The target is the ribosomal processing cysteine protease Prp from Eubacteriales: MIEVVLYQNKDNELYGFWTKGHAEYEDYGKDIVCAAVSALSINTVNSIESFTQAKCKTECNDGDLKFCLLTKDSKEAQLLLKSFALGVSQIEEDYGSKYIKISYKNKGR

The starting design is an 88-residue minibinder: SKKERRLLAVIIRIGAAQAIALAQSIGDDEAEKFFSELSKNPGTLDKKKIKKLLKKLYKKGNKKQKQRTKLSKMLFKDIFKAYDRLNQ

In silico complex, binder last:
């Protein structure tokens, strides 16, 4: 199972995400979900870097990807994060919580 | 399944597209040519060649490009797992 944590502020604006469980070694015949989430994650990070001026922090370790906006006022970066959230939510609807679990964490002031 | 194989092909093309852009930014013509062909022909995945090229791109890239290469490595590792399971 892959877990996706979406970070949002008090106004429900996304500012980051954390994907975990990519390094799970046991295959239950559905590794395609992990590949799909990785593709969305990487496209989102690369799109923010390519198309916006937002400063960000990316940490990529074995089985984990954590991304956080340092710039608070980039509407373009926030929209790209909403697109990521939509994509992983649709994967969760299609495959179910056995393969992907999405949660939101509110860290804003 | 046939649906999962089609999805994997799309994911391979996305990974290849990101690697093409990375190879172009680094100036590695061999990697650019290889990932361009992979994008056209995702069914002929070559894990050893991909690992070798990504290792070379990592060594050649600046700090930003090394980070992008790490992301590409993560994506292709997940692709390899899905590929192996669909072909067991």
């Amino acid at each position: 199972m892959i877990e996706v944590v979406l970070y949002q502020n008090k106004d429900n604006e996304l500012y980051g995400f954390w994907t975990k469980g990519h390094a799970e070694y046991e295959d239950y015949g559905k590794d395609i979900v992990c590949a799909a989430v990785s593709a969305l994650s990487i496209n989102t990070v690369n799109s923010i870097e390519s198309f916006t001026q937002a400063k960000c922090k990316t940490e990529c370790n074995d089985g984990d990807l954590k991304f956080c906006l340092l710039t608070k006022d980039s509407k373009e970066a926030q929209l790209l994060l909403k697109s990521f959230a939509l994509g992983v939510s649709q994967i969760e609807e299609d495959y179910g919580s056995k393969y992907i679990k999405i949660s939101y964490k509110n860290k804003g002031r | 399944s046939k649906k999962e194989r089609r999805l994997l092909a799309v994911i391979i093309r996305i990974g290849a597209a990101q690697a093409i852009a990375l190879a172009q930014s680094i100036g590695d013509d061999e990697a650019e040519k290889f990932f361009s062909e992979l994008s056209k022909n995702p069914g002929t995945l070559d894990k050893k060649k991909i690992k070798k090229l990504l290792k070379k791109l990592y060594k050649k890239g600046n700090k930003k490009q090394k980070q992008r290469t790490k992301l590409s490595k993560m994506l292709f590792k997940d692709i390899f797992k899905a590929y192996d399971r669909l072909n067991q």

The site follows a helical stretch of the target from D31 to S50 and extends onto strand residues T58, C60 and L65. Binder helix 1 lays L7, L8 and I11 against target I32, while helix 4 runs along the site, with L71, M74 and L75 gathered around target I42. All structures and binding effects here come from computation, not measurement.

Engagement of the target by the L8→F variant is predicted to wane. Leucine in helix 1 rests against target I32, and phenylalanine does the same, while binder R85 gains a contact with target Y25. The ring may fit less comfortably than leucine, but the contacts do not explain the decline. The starting design remains the current lead.

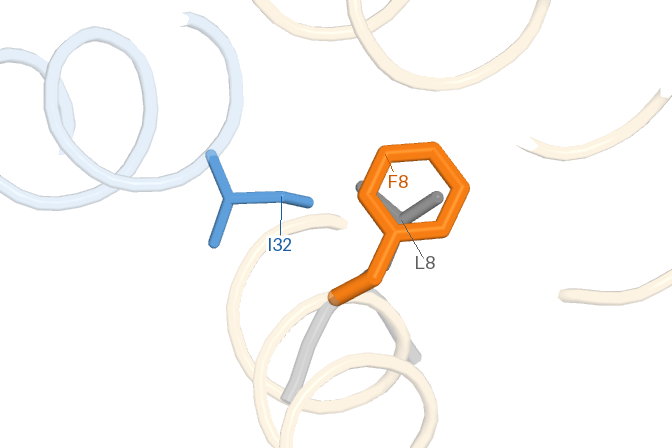
L8→F beside target I32, with the old side chain in gray, the new one in orange and the target in blue. Each close-up shows one of several predicted models, with close polar atoms joined by dashes; a bond that most other predictions lack is treated as absent in the text.

Applied to this binder, R85→K is predicted to be roughly neutral for binding. Arginine in helix 4 forms a salt bridge with target D31, whereas lysine lies against target Y28 and D31 without one. The new packing may offset the lost ion pair. The swap is not kept.

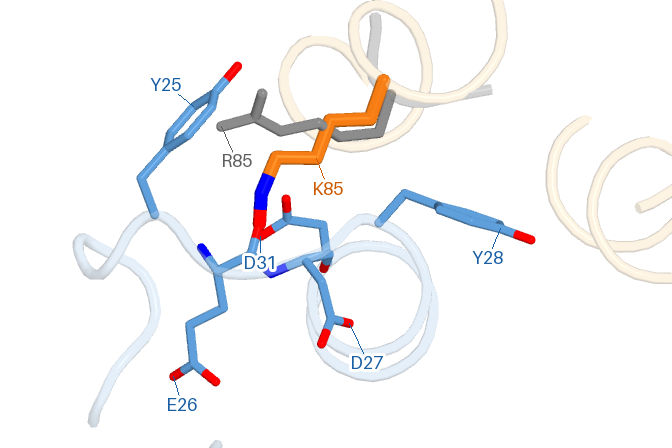
R85→K with target Y25, Y28 and D31.

Two changes are made to the binder: E4→F + S72→F. The computed outcome for binding is a decline. Binder E4 only grazes target G29 and I32, while F4 covers both, along with Y28, Y95 and Y99. Position 72 stays marginal, brushing target N46 instead of I42. Helix 4 meanwhile loses contacts with target C34, S38 and the C60 backbone, which may outweigh the aromatic packing, though neither swap is isolated.

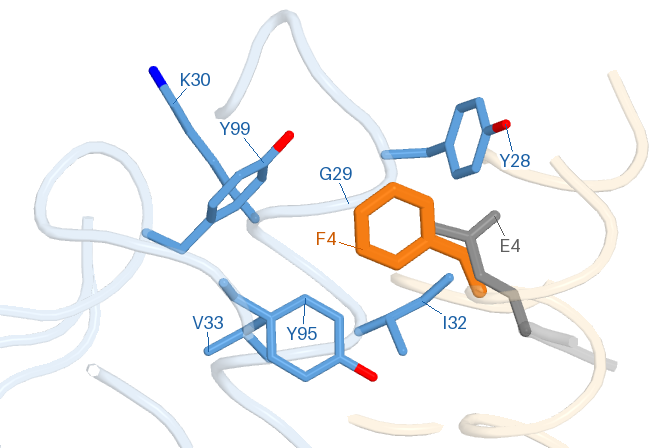
E4→F with target Y28, I32, Y95 and Y99.

Modelled engagement weakens with R68→L. Arginine in helix 4 makes a salt bridge to target E49 and a hydrogen bond to S50. Leucine can form neither and scarcely reaches E49, suggesting that this polar patch is better served by a long, positively charged side chain.

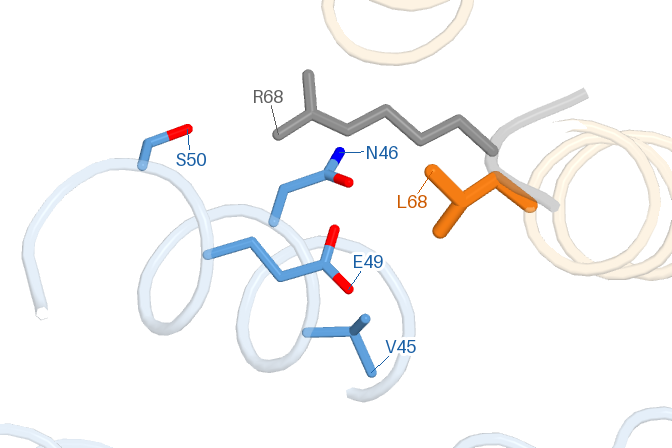
R68→L with target N46, E49 and S50.

A82→I is predicted to be detrimental to binding. Both side chains sit against target D31 and I32 from helix 4, but with isoleucine, binder L8 loses target I32, and binder D78 loses H22 and C34. The branched side chain plausibly props the surfaces apart.

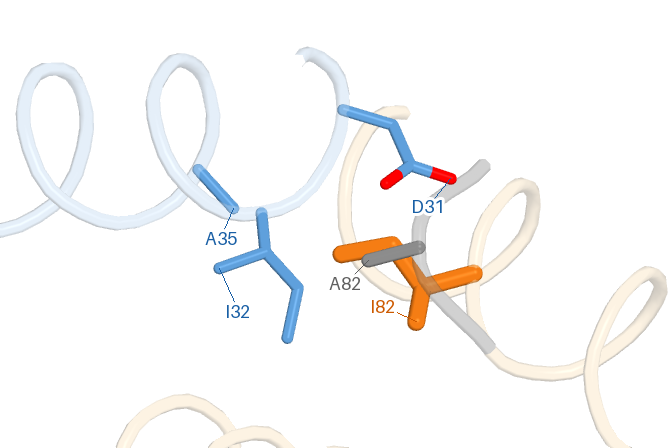
A82→I with target D31, I32 and A35.

Helix 4 next receives K70→V + D78→S, and expected binding declines. Valine still touches target C60 but cannot replace the lysine's hydrogen bond to its backbone. Serine retains target A35 while giving up the aspartate's hydrogen bonds to H22 and S38 and its contact with C34. Either loss of polar anchoring could be responsible.

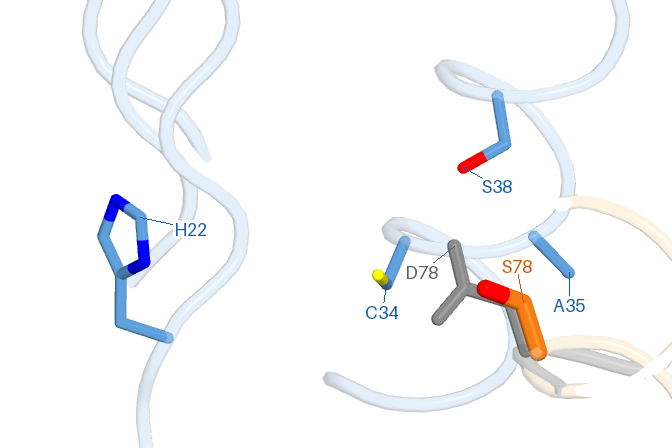
D78→S with target H22, C34, A35 and S38.

Predicted engagement by the D78→N variant persists essentially unchanged. Asparagine, similar in shape to aspartate, preserves the hydrogen bond to target S38 and the packing against C34 and A35, but not the bond to H22. That bond and the negative charge therefore appear dispensable. The current lead retains D78.

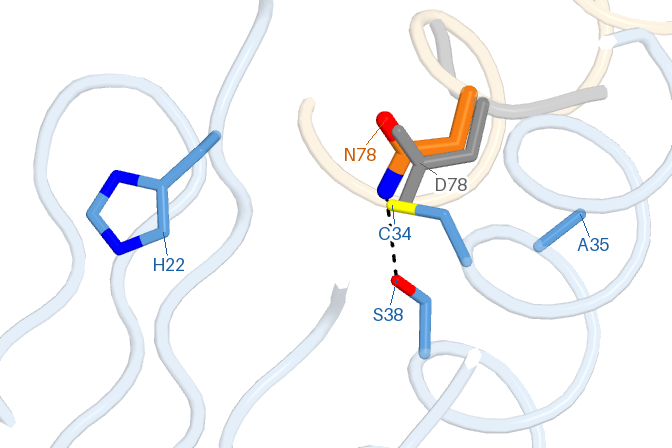
D78→N with target H22, C34, A35 and S38.

Applied to helix 4, Q67→S is predicted to impair binding. Glutamine leans on target strand residue T58, while serine has no lasting partner, probably because it is too short. The distant salt bridge from binder R85 to target D31 also disappears.

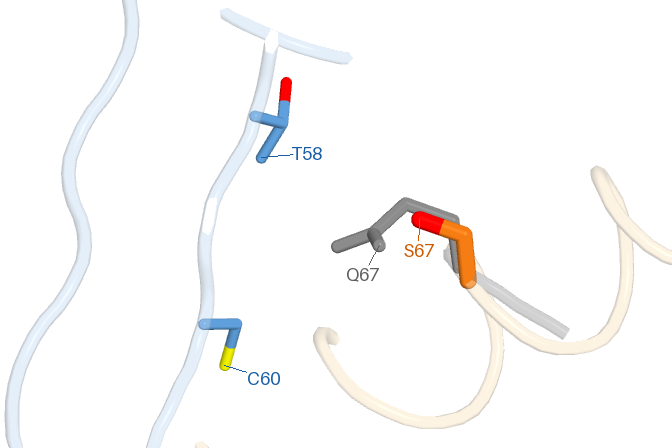
Q67→S with target T58 and C60.

Another swap is made at that position: Q67→H. The computed outcome is weaker binding. Histidine keeps target T58 and adds a hydrogen bond to E49, while binder M74 loses target S38. These contacts offer no clear explanation, but they show that an added hydrogen bond need not bring a net gain.

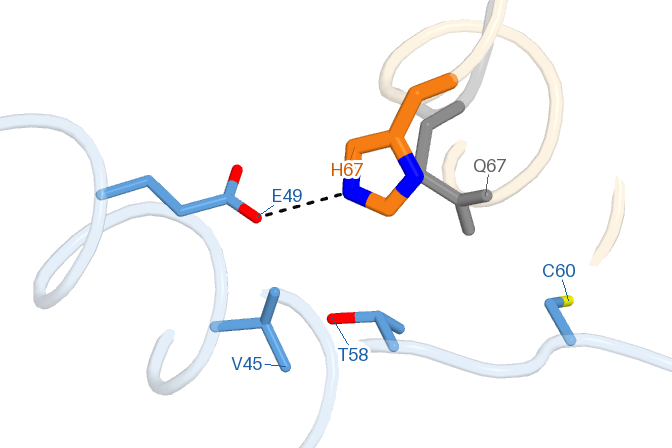
Q67→H with target E49, T58 and C60.

Engagement by the A82→L variant is expected to wane. Leucine keeps the alanine's contacts with target D31 and I32, but binder L8, I11 and D78 lose target I32, A36 and H22, respectively. The resemblance to the isoleucine variant suggests that bulk at position 82 disturbs nearby contacts, wherever the side chain branches.

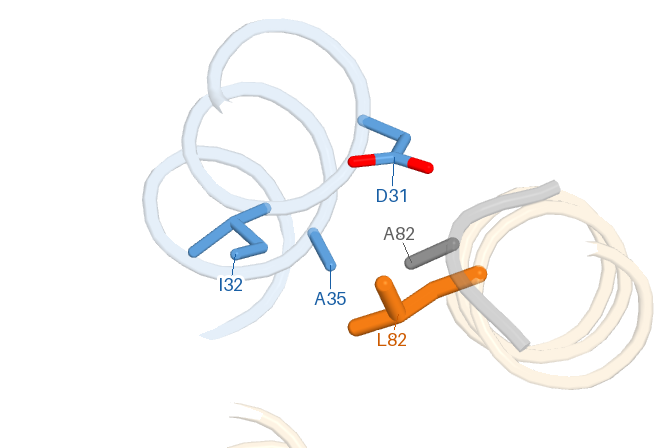
A82→L with target D31, I32 and A35.

The pair L71→P + D78→L is predicted to be strongly detrimental. Binder L71 nestles among target I42, V45, C60 and L65, whereas proline reaches only I42 and C60. L78 touches target H22, C34 and A35 but forfeits the aspartate's hydrogen bonds. Binder Q67, K70 and M74 also lose contacts, consistent with proline distorting helix 4, although the two swaps cannot be separated.

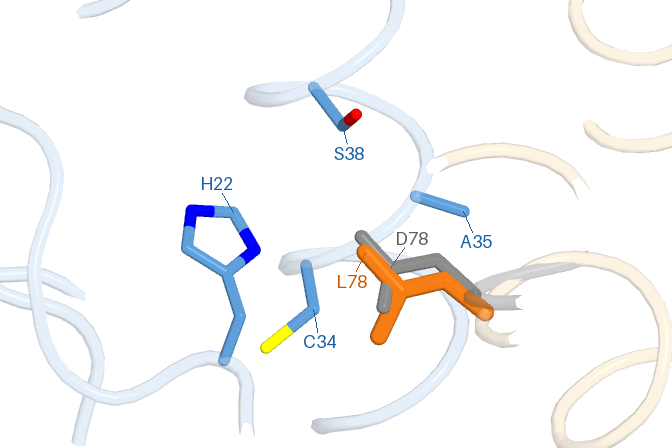
D78→L with target H22, C34, A35 and S38.

A change is made in helix 1: E4→D. The computed outcome for binding is an improvement. Glutamate merely skims target G29 and I32, while aspartate hydrogen-bonds to Y95, and binder K3 and L7 settle against the same tyrosine. The charge is unchanged, so the shorter side chain probably places its carboxylate better. Binder L71 loses target L65 and binder D78 its bond to H22, evidently at tolerable cost. This variant becomes the current lead.

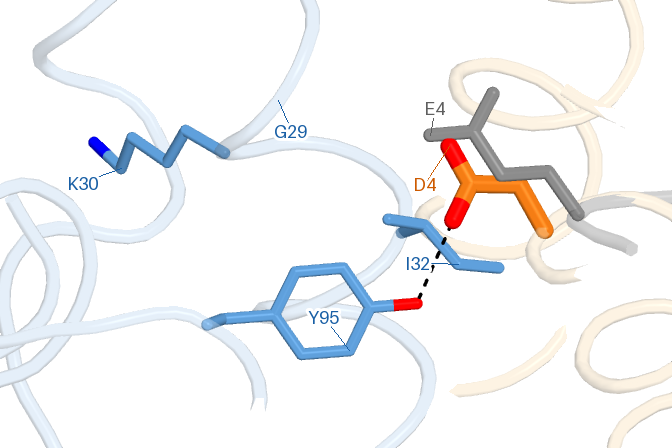
E4→D with target G29, I32 and Y95.

Modelled engagement falls sharply with L71→F + A82→Q. Phenylalanine adds target T58 to the leucine's contacts, and glutamine adds hydrogen bonds to the backbone of target D31 and I32. However, binder R68 releases target E49 and S50, and binder K77 loses the salt bridge it makes with target D62 in the current lead. One or both larger residues may push helix 4 out of position.

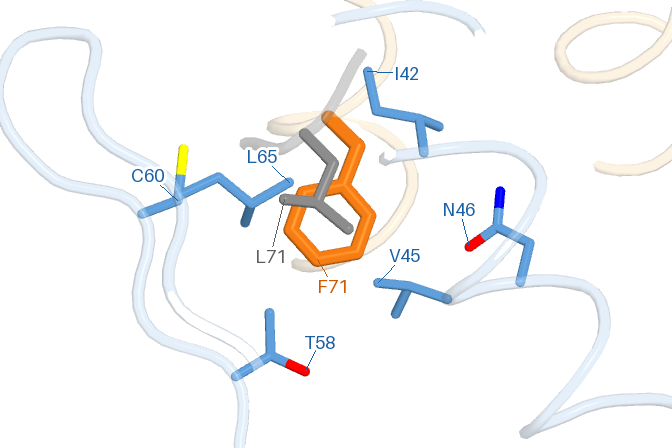
L71→F with target I42, V45, T58 and C60.

Applied to the current lead, R68→E is predicted to be highly detrimental to binding. The arginine's links to target E49 and S50 give way to a negative charge beside E49, and helix 1 loses contacts with target A39 and N46. Leucine here only removes an attraction, whereas glutamate probably adds repulsion as well.

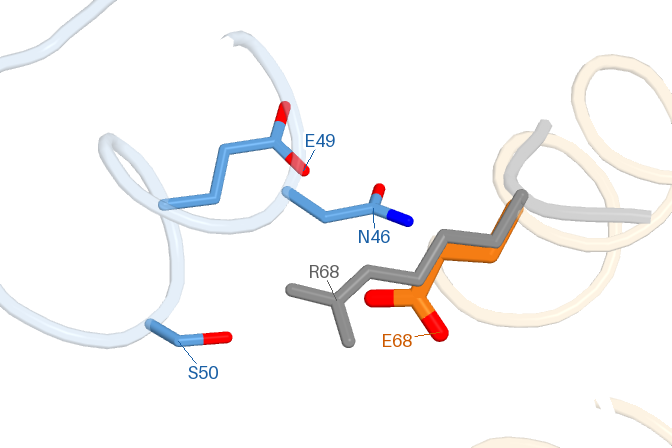
R68→E with target N46, E49 and S50.

The binder next takes Q18→N + R85→E, and predicted binding improves. In helix 1, asparagine keeps the hydrogen bonds to target N43 and N46 with a shorter, less flexible side chain. E85 still lies against target Y28 and D31, but trades the D31 salt bridge and a bond to the E26 backbone for bonds to the backbone of G29 and D31. The gain comes despite like charges at binder E85 and target D31, and cannot be assigned to either swap alone. Both are carried forward.

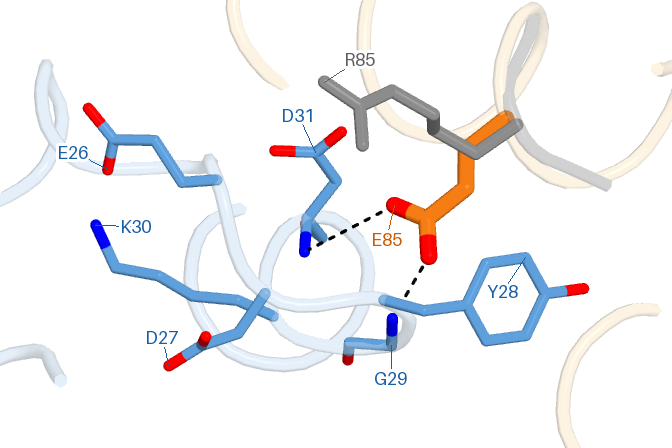
R85→E with target E26, Y28, G29 and D31.

Engagement by the N18→Y + K77→R variant is predicted to drop steeply. Tyrosine lies across target N43 and N46 but hydrogen-bonds only to N43. Arginine, although still positive, loses the lysine's salt bridge to target D62 and makes only glancing contact. Side-chain geometry may matter at both positions, but their shares of the loss are unresolved.

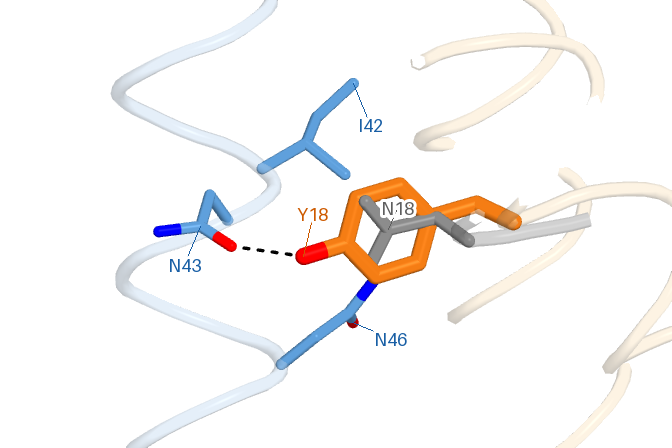
N18→Y with target I42, N43 and N46.

K73→R is predicted to be beneficial for binding. Neither residue at this helix 4 position has a persistent target partner, so the contacts leave the gain unexplained. An indirect effect, such as arginine's greater tendency to form a helix, is possible. The swap joins the current lead.

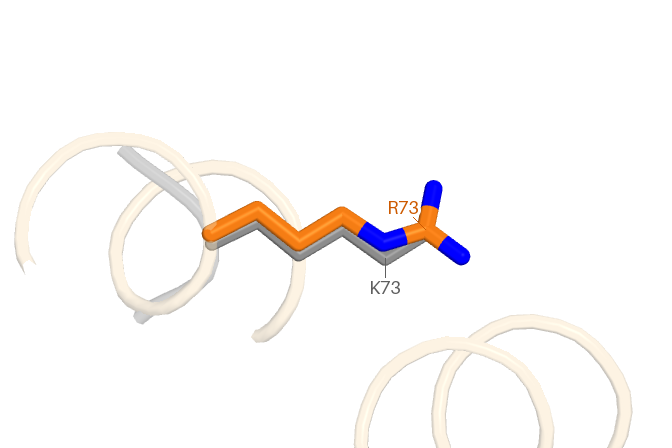
K73→R, with no target residue near enough to be drawn.

A change is made near the binder's C-terminus: L86→S. The computed outcome is a decline in binding. Neither side chain consistently meets the target, though binder I14 loses target N43 and binder D78 gains C34. Leucine may support the binder's own fold in a way that small, polar serine cannot.

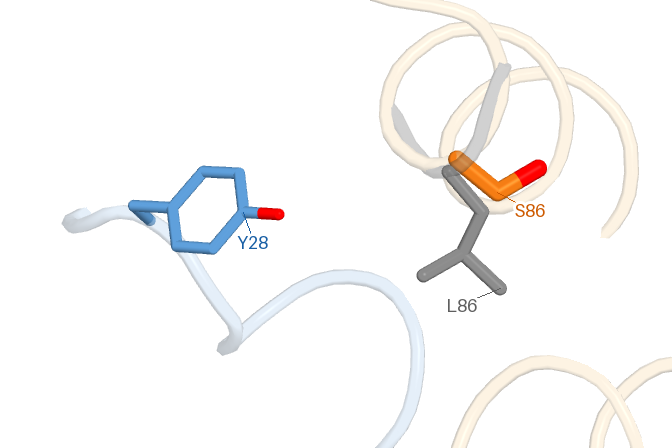
L86→S with target Y28.

Predicted engagement wanes greatly with D4→E + N18→Q, which restores two starting residues. Glutamate touches target I32 instead of bonding to Y95, and binder K3 and L7 leave that tyrosine too. Glutamine bonds to target N46 but no longer to N43. The result agrees with the earlier benefit of D4, without isolating the contribution of N18.

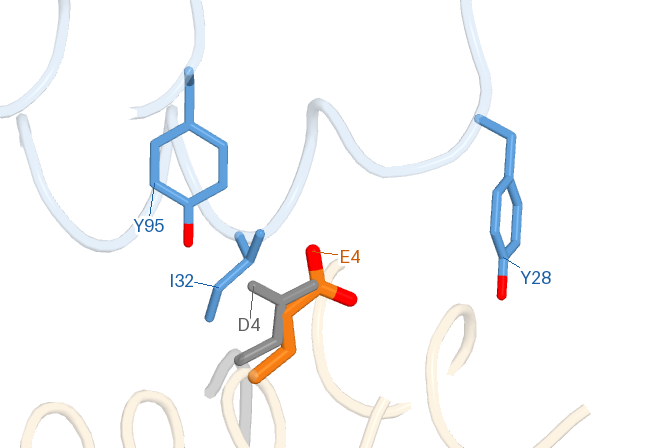
D4→E with target Y28, I32 and Y95.

The best design overall carries E4→D + Q18→N + K73→R + R85→E. Its interface is modelled with confidence, and it is predicted to bind far better than the starting design.

Its sequence is: SKKDRRLLAVIIRIGAANAIALAQSIGDDEAEKFFSELSKNPGTLDKKKIKKLLKKLYKKGNKKQKQRTKLSRMLFKDIFKAYDELNQ

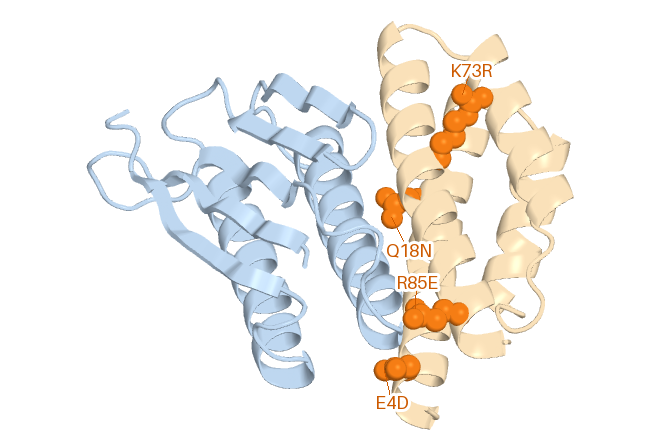
The final complex, with the target in pale blue, the binder in pale orange and the side chains that differ from the start as orange spheres.

Taken together, the predictions favor a binder with an aliphatic core flanked by well-placed polar groups. On helix 1, L7, L8, I11 and I14 cover the target surface from I32 to N43, and on helix 4, L71, M74 and L75 surround target I42. Around this core, the favored arrangement has a short aspartate at binder position 4 for target Y95, an amide at 18 for N43 and N46, arginine at 68 for E49 and S50, and aspartate or asparagine at 78 for S38. The best design also keeps binder K70 at the target's C60 backbone and binder K77 at D62. Binder position 85 need not be positive, while R73 and L86 are preferred despite having no steady partner on the target.

The predictions disfavor enlarging binder A82, placing phenylalanine at 8, replacing Q67 with serine or histidine, and removing or, especially, reversing the charge at 68. Proline or phenylalanine at 71, serine or leucine at 78 and tyrosine at 18 also warrant caution, although each appears only in a paired swap. Against this target, modelled binding generally suffers when a larger side chain gains contacts at the expense of others along the interface.